A protein surface lined with lysines and arginines poses an awkward chemical problem. Their side chains are long, flexible and comfortable in water, so a binder has to make up for any water it displaces while also fitting the uncharged residues between them. The target here, the YdaS antitoxin of the YdaST toxin-antitoxin system from Halomonadaceae, presented such a site across its helices and loops.

The target sequence was: MPETQKQSLKQLWKSMSPEQREAVAAKAETTPAYLRQVLACGRRPGAALAKNIELATGGEISRQLLRPDLYADLVHVA

The starting design was an 84-residue minibinder: SHAKARAENKRFLHQLDEEGIESPEAERAAFLAFLASLPTVEDQEVIFDEYTADYGRNDPEDARELEYLERELERIMAENRRRQ

Computed backbone of the complex, before any changes:
Amino acid sequence: MPETQKQSLKQLWKSMSPEQREAVAAKAETTPAYLRQVLACGRRPGAALAKNIELATGGEISRQLLRPDLYADLVHVA
Amino acid sequence: SHAKARAENKRFLHQLDEEGIESPEAERAAFLAFLASLPTVEDQEVIFDEYTADYGRNDPEDARELEYLERELERIMAENRRRQ
Repeated sequence: MPETQKQSLKQLWKSMSPEQREAVAAKAETTPAYLRQVLACGRRPGAALAKNIELATGGEISRQLLRPDLYADLVHVA
Repeated sequence: SHAKARAENKRFLHQLDEEGIESPEAERAAFLAFLASLPTVEDQEVIFDEYTADYGRNDPEDARELEYLERELERIMAENRRRQ
């Protein structure tokens, strides 16, 4: 994952309250701990989780950003 | 009984942010140390299961990490039983 995108994800995580983190994790059908690993630690989520995070954040975090290897048909400018 | 362990797990997650832990390796080491600090084997199993719940939905490297973590859990629980 490119360094500027990692910084954006870390910044988003840091801006979220504990309540927001729990709400996003619940909507994405994951846990705050795993969401932290993805957003703060650079872990690559599976395809289903990438989709769910996109939906849970209203598109602020796209599945193409999280898994470009799986959704590359629309990612031509890296 | 498990409510206390879950509350400590939330506190643990908060502490990771305050310490600026941002690598999978550092988080994994901190999690294992936290797991070892729990008073009962039952608490250790419950918290482990919740922490690793999503590992089976992800890529093959998650499966290898899960195998490692499962071996570490067995070692941690055996140590807890020995202290009894």

All structures and effects described here came from computation, and none was measured in an experiment.

At the start, the binder's Asp17 and Glu22 faced the target's Arg21, Arg36, Lys10 and Lys14. Further along, the binder's Tyr51 and Tyr55 lay against the target helix carrying Ala33, Tyr34 and Gln37. Each step made one change to the working design, meaning the best-ranked sequence up to that point.

The first step was Asn58Asp, which in this model appeared to leave the binder no better or worse at binding the target. In the loop between the binder's third and fourth helices, either side chain rested against the target's Gly46. The added negative charge found no salt bridge, and Asn58 stayed.

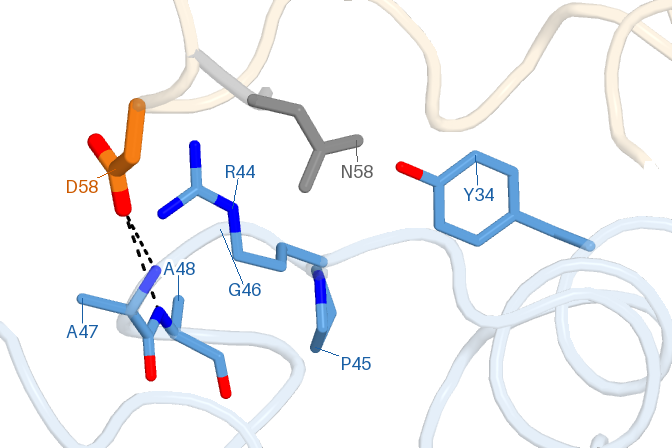
Asn58Asp is shown with the old side chain in gray, the new one in orange, and target residues including Arg44, Pro45 and Gly46 in blue. In every panel, a dashed line is a polar contact in that particular model; only those that persist from model to model count as bonds in the text.

With Asp54Pro, predicted engagement of the target intensified greatly. The aspartate, in the same binder loop, had hydrogen-bonded to the target's Thr30 and touched both Thr30 and Tyr34. Proline gave up the hydrogen bond but kept that packing and extended it to Thr31. Its ring restricts the backbone, so it may have steadied the loop while supplying a compact nonpolar surface. Although the binder's Glu27 lost its polar links to the target's Arg36 and Gln37, Pro54 entered the working design.

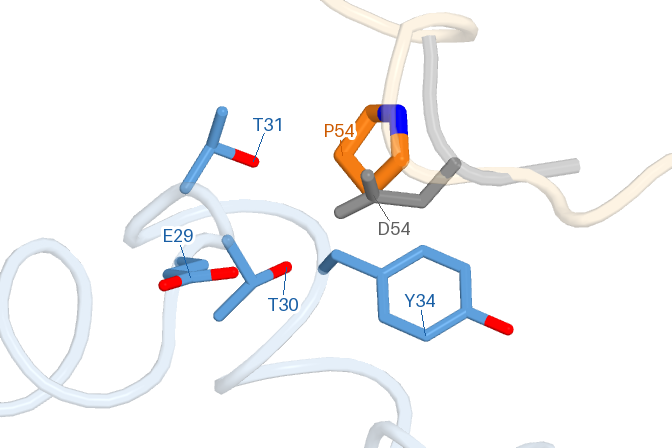
Asp54Pro is shown beside the target's Glu29, Thr30, Thr31 and Tyr34.

With Leu16Phe installed, the design was predicted to be a far inferior binder. Leu16, on the binder's first helix, had lain against the target's Arg36 and hydrogen-bonded to it through the backbone. The variant could not be placed reliably on the target, leaving no new contacts to interpret. Perhaps the larger, stiffer ring did not fit beside the arginine. Leucine was retained.

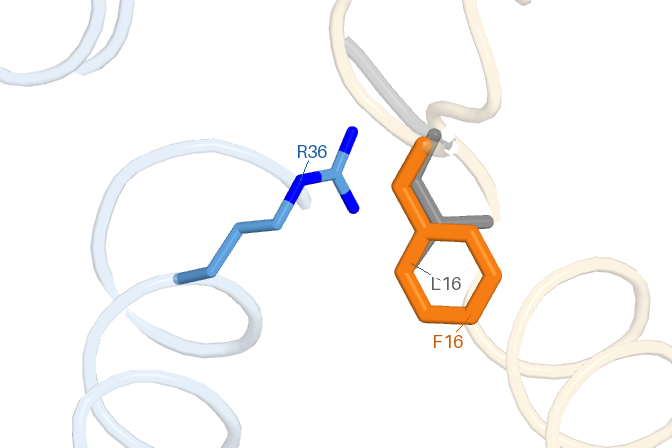
Leu16Phe is shown with the target's Arg36.

Computed binding with Tyr51Leu worsened. From the binder's third helix, tyrosine had done two jobs, covering the target's Ala33 and hydrogen-bonding to Gln37. Leucine only grazed Ala33 and had no polar group to offer Gln37. Nonpolar character alone was apparently not enough, and Tyr51 remained.

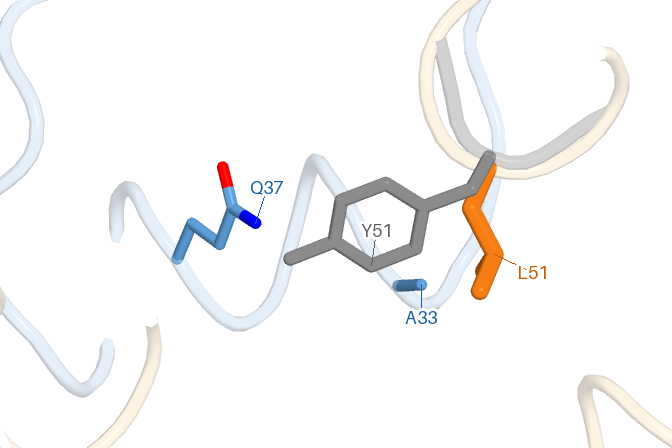
Tyr51Leu is shown near the target's Ala33 and Gln37.

For Asp17Ala, the model's guess was that binding weakened sharply. This aspartate on the binder's first helix had formed salt bridges with the target's Arg21 and Arg36, plus a hydrogen bond to Trp13. A methyl group can do none of those things, which probably explains why no trustworthy arrangement of the complex emerged. The change was dropped.

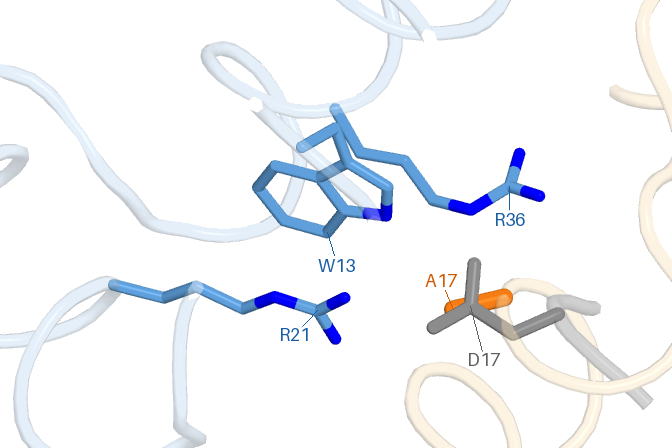
Asp17Ala is shown with the variant laid onto the earlier design's pose, beside the target's Trp13, Arg21 and Arg36.

The Leu16Asp variant was expected to bind less avidly than the working design. The new aspartate traded leucine's contacts with the target's Arg36 for a salt bridge to Arg21. Meanwhile, the binder's Asp17 lost its links to Trp13, Arg21 and Arg36, and some new packing elsewhere did not seem to compensate. A salt bridge can be a poor bargain when it comes at the expense of an existing network. Leu16 again stayed.

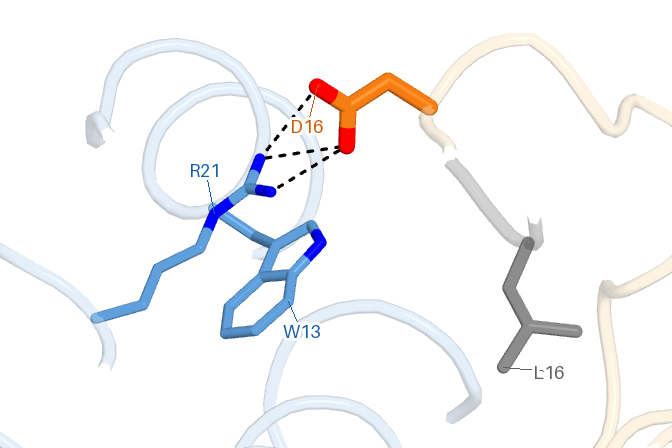
Leu16Asp is shown with the old binder laid onto the new pose, near the target's Trp13 and Arg21.

In the model, Pro54Ser appeared to leave the binder worse at binding the target. Serine restored a hydrogen bond to the target's Thr30 but lost the packing on Thr31. The binder's Glu27 also recovered its salt bridge to the target's Arg36. Proline's shape or rigidity seemed to be worth more than these polar contacts, and it was kept.

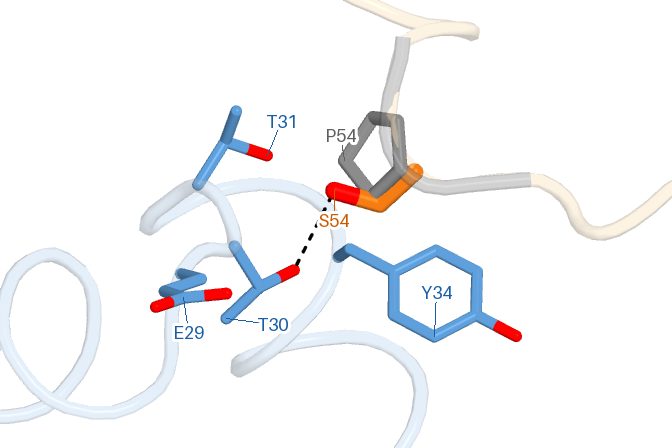
Pro54Ser is shown with the target's Glu29, Thr30, Thr31 and Tyr34.

Modelled engagement by the Tyr51Ser variant waned dramatically. The calculation did not settle on a dependable complex. Serine has a hydroxyl, as tyrosine does, but holds it close to the backbone, probably too close to reach the target's Gln37, and it has no ring to cover Ala33. Together with the leucine result, this suggested that the position needed both bulk and polar reach. The working design kept Tyr51.

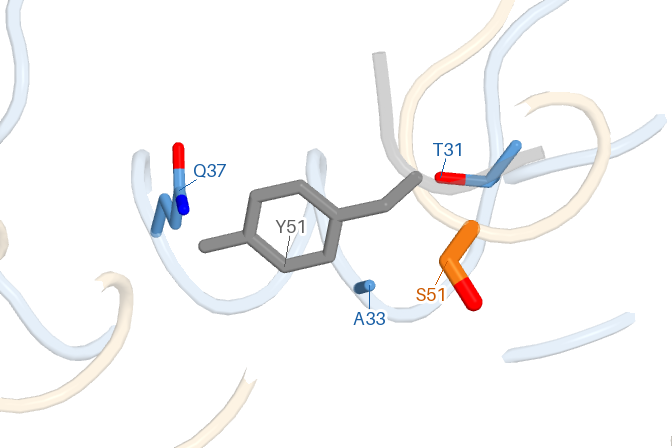
Tyr51Ser is shown beside the target's Thr31, Ala33 and Gln37.

Carrying Ile21Tyr, the design was computed to be a much poorer binder. Ile21, in the loop after the binder's first helix, had made a backbone hydrogen bond to the target's Arg36, whereas the variant's position on the target was uncertain. Tyrosine has the same backbone atoms, so that contact alone did not explain the result, though the ring may have disturbed the loop. The change was set aside.

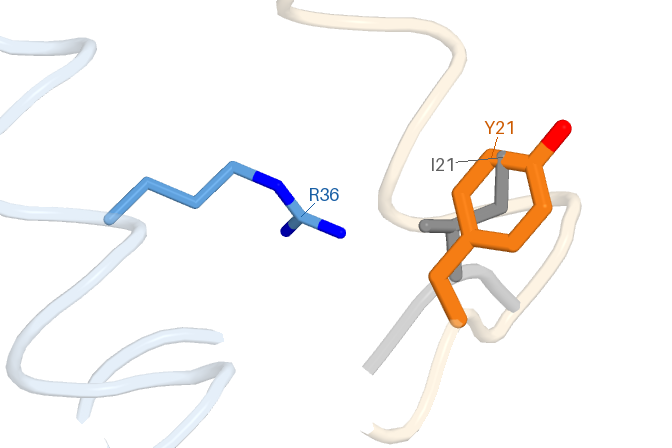
Ile21Tyr is shown near the target's Arg36.

Predicted binding with Pro24Leu improved. On the binder's second helix, proline had only brushed the target's Cys41, while leucine reached across to Gln37, Cys41 and Arg43. Even polar residues such as glutamine and arginine have hydrocarbon stretches that a nonpolar side chain can lie against, so leucine plausibly filled unused space. Among other shifts, the binder's Glu27 regained its hydrogen bond to the target's Gln37. Leu24 joined Pro54 in the working design.

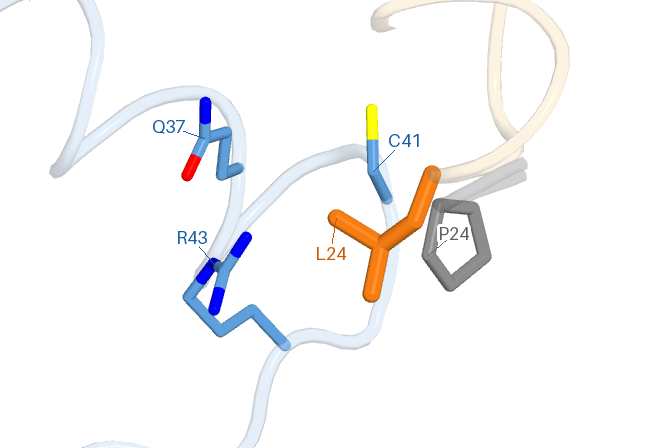
Pro24Leu is shown with the target's Gln37, Cys41 and Arg43.

The prediction for Asp59Asn was that it strengthened binding. By this stage the aspartate, in the loop before the binder's fourth helix, made only glancing contact with the target's Arg44. Asparagine hydrogen-bonded to the backbone of Arg44 and settled against Gly46. An amide can donate as well as accept hydrogen bonds and is easier to remove from water than a carboxylate, which may have suited this exposed backbone. Asn59 was carried forward.

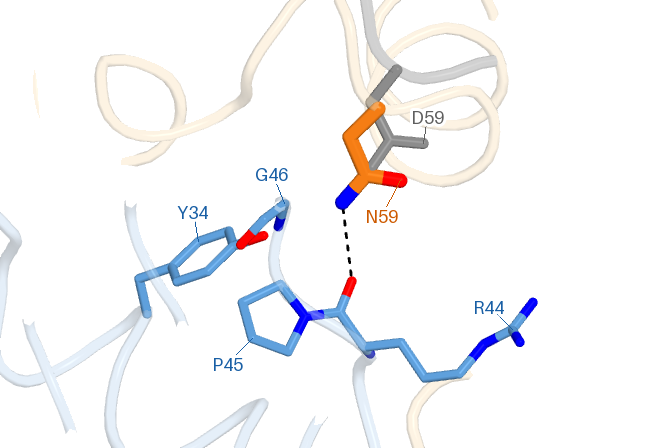
Asp59Asn is shown beside the target's Tyr34, Arg44, Pro45 and Gly46.

The binder with Glu65Trp was expected to hold the target less avidly than the working design did. Glutamate, on the binder's fourth helix, had scarcely reached the target's Arg43. Tryptophan did pack against it, but the binder's Asn59 lost contact with the target's Gly46. The large ring may have nudged that loop out of place, and Glu65 was retained.

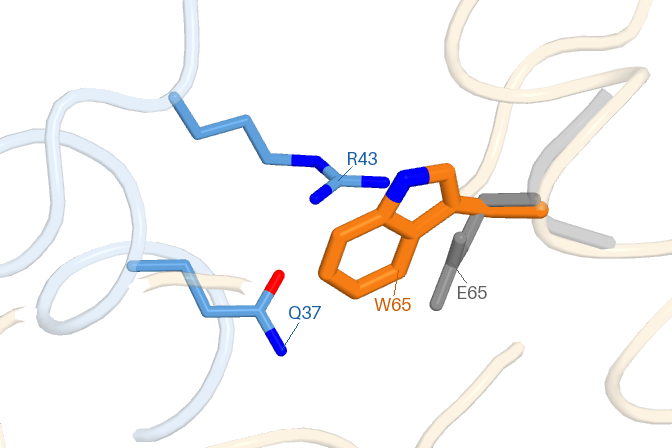
Glu65Trp is shown near the target's Gln37 and Arg43.

In this model, Glu22Lys appeared to make the design far worse at binding. From the binder's first loop, glutamate had formed salt bridges with the target's Lys10 and Lys14. Lysine still touched Lys10, but it lost both bridges and brought a positive charge to an already positive patch. Attraction had probably turned into repulsion, and the change was dropped.

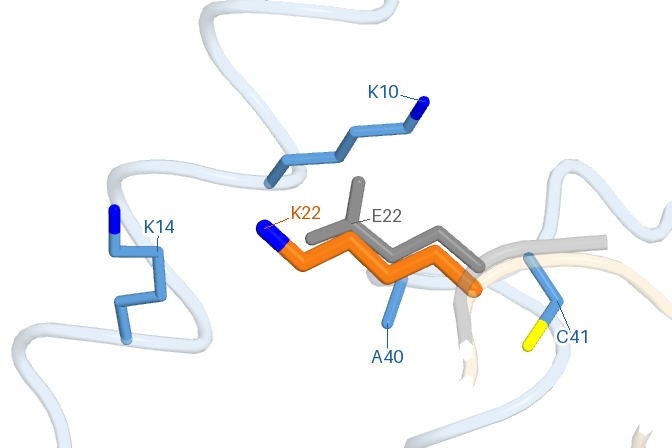
Glu22Lys is shown with the target's Lys10, Lys14, Ala40 and Cys41.

Computed engagement by the Leu13Tyr variant persisted essentially unchanged. Both side chains leaned on the target's Ala33 from the binder's first helix, and the tyrosine hydroxyl picked up no partner on the target. The position seemed to have room for a ring without rewarding it, so Leu13 stayed.

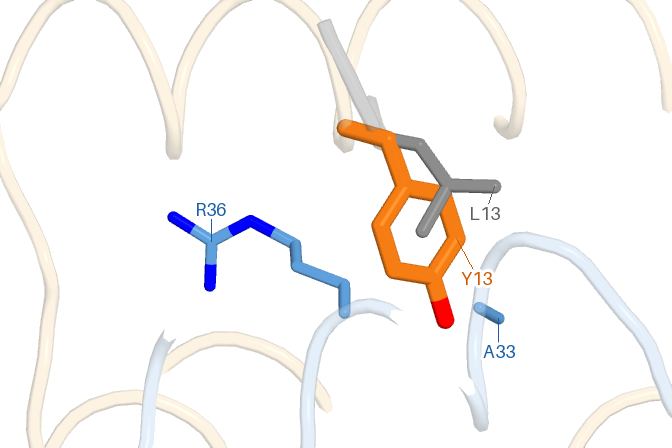
Leu13Tyr is shown beside the target's Ala33 and Arg36.

With Glu22Asp installed, the design was predicted to be a roughly equivalent binder. The shorter acid kept the packing and salt bridge with the target's Lys10 but no longer bridged to Lys14. Set beside the lysine variant, this suggested that the sign of the charge mattered more than reaching both partners. Glu22 remained.

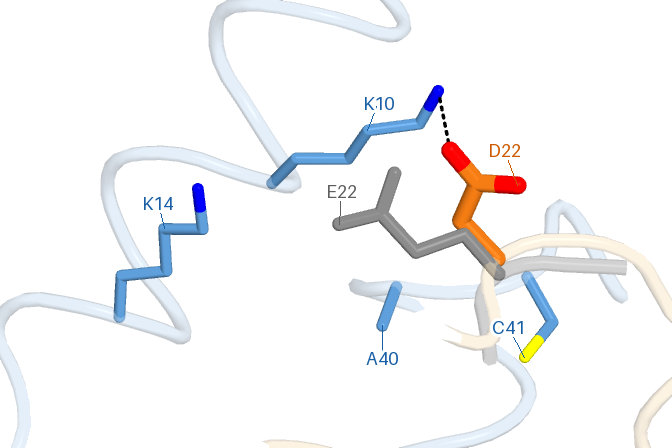
Glu22Asp is shown near the target's Lys10, Lys14, Ala40 and Cys41.

Modelled binding with Pro54Asp worsened greatly. This return to the starting residue brought hydrogen bonds to the target's Thr30 and the backbone of Thr31, along with extra salt bridges elsewhere. It lost the packing on Thr31, however, and the binder's Asp62 no longer packed against the target's Tyr34. As with serine, additional polar contacts apparently could not replace the proline ring, which stayed.

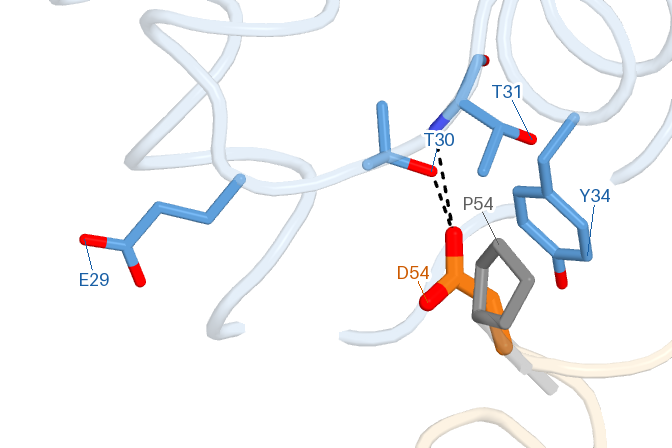
Pro54Asp is shown with the target's Glu29, Thr30, Thr31 and Tyr34.

For Pro54Phe, the model's guess was that binding weakened severely. Phenylalanine spread over the target's Glu29, Thr30 and Thr31 but left Tyr34, and the binder's Asn59 lost its contacts with the target's Arg44 and Gly46. Being nonpolar and touching Thr31 was therefore insufficient. Proline's compact size and constrained backbone offered a likelier explanation for all the results at this position, and it was kept.

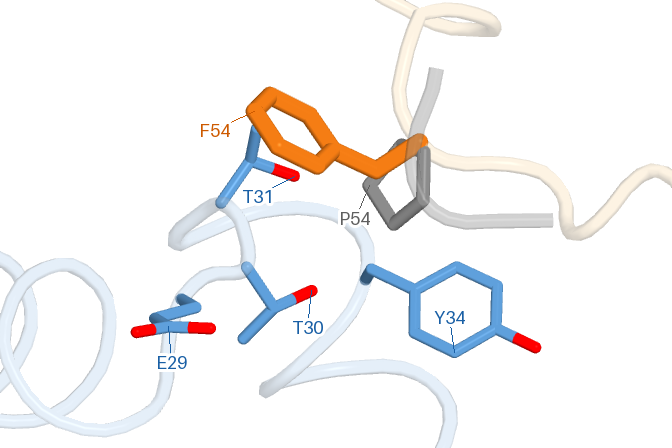
Pro54Phe is shown beside the target's Glu29, Thr30, Thr31 and Tyr34.

The best design of the series carried Pro24Leu/Asp54Pro/Asp59Asn. It ranked far above the start in predicted binding, and its interface was modelled with confidence.

Its sequence was: SHAKARAENKRFLHQLDEEGIESLEAERAAFLAFLASLPTVEDQEVIFDEYTAPYGRNNPEDARELEYLERELERIMAENRRRQ

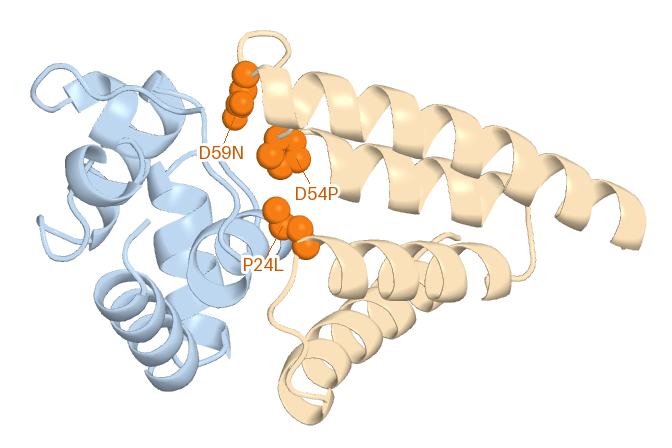
The whole final complex is shown with the target in pale blue, the binder in pale orange, and the Pro24Leu/Asp54Pro/Asp59Asn side chains as orange spheres.

Taken together, the predictions favored acids where they met the target's basic residues directly. That meant aspartate at binder position 17, facing Trp13, Arg21 and Arg36, and either glutamate or aspartate at 22, facing Lys10. The binder's Leu16 and Ile21, whose backbones also held the target's Arg36, were preferred over the replacements tried. Position 51 favored tyrosine, which could both cover the target's Ala33 and reach Gln37. The binder's Tyr55, Glu61 and Asp62 added contacts around the target's Tyr34, Arg43 and Arg44, though they were never varied.

Elsewhere, the predictions favored well-fitted uncharged side chains on the binder: leucine at 24 against the target's Cys41 and its surroundings, proline at 54 against Thr31 and Tyr34, and asparagine at 59 for the backbone of Arg44. They argued against removing the acid at 17, adding one at 16, reversing the charge at 22, shrinking 51, swapping the proline at 54 for a small polar residue, or putting bulky aromatic rings at 16, 21, 54 or 65.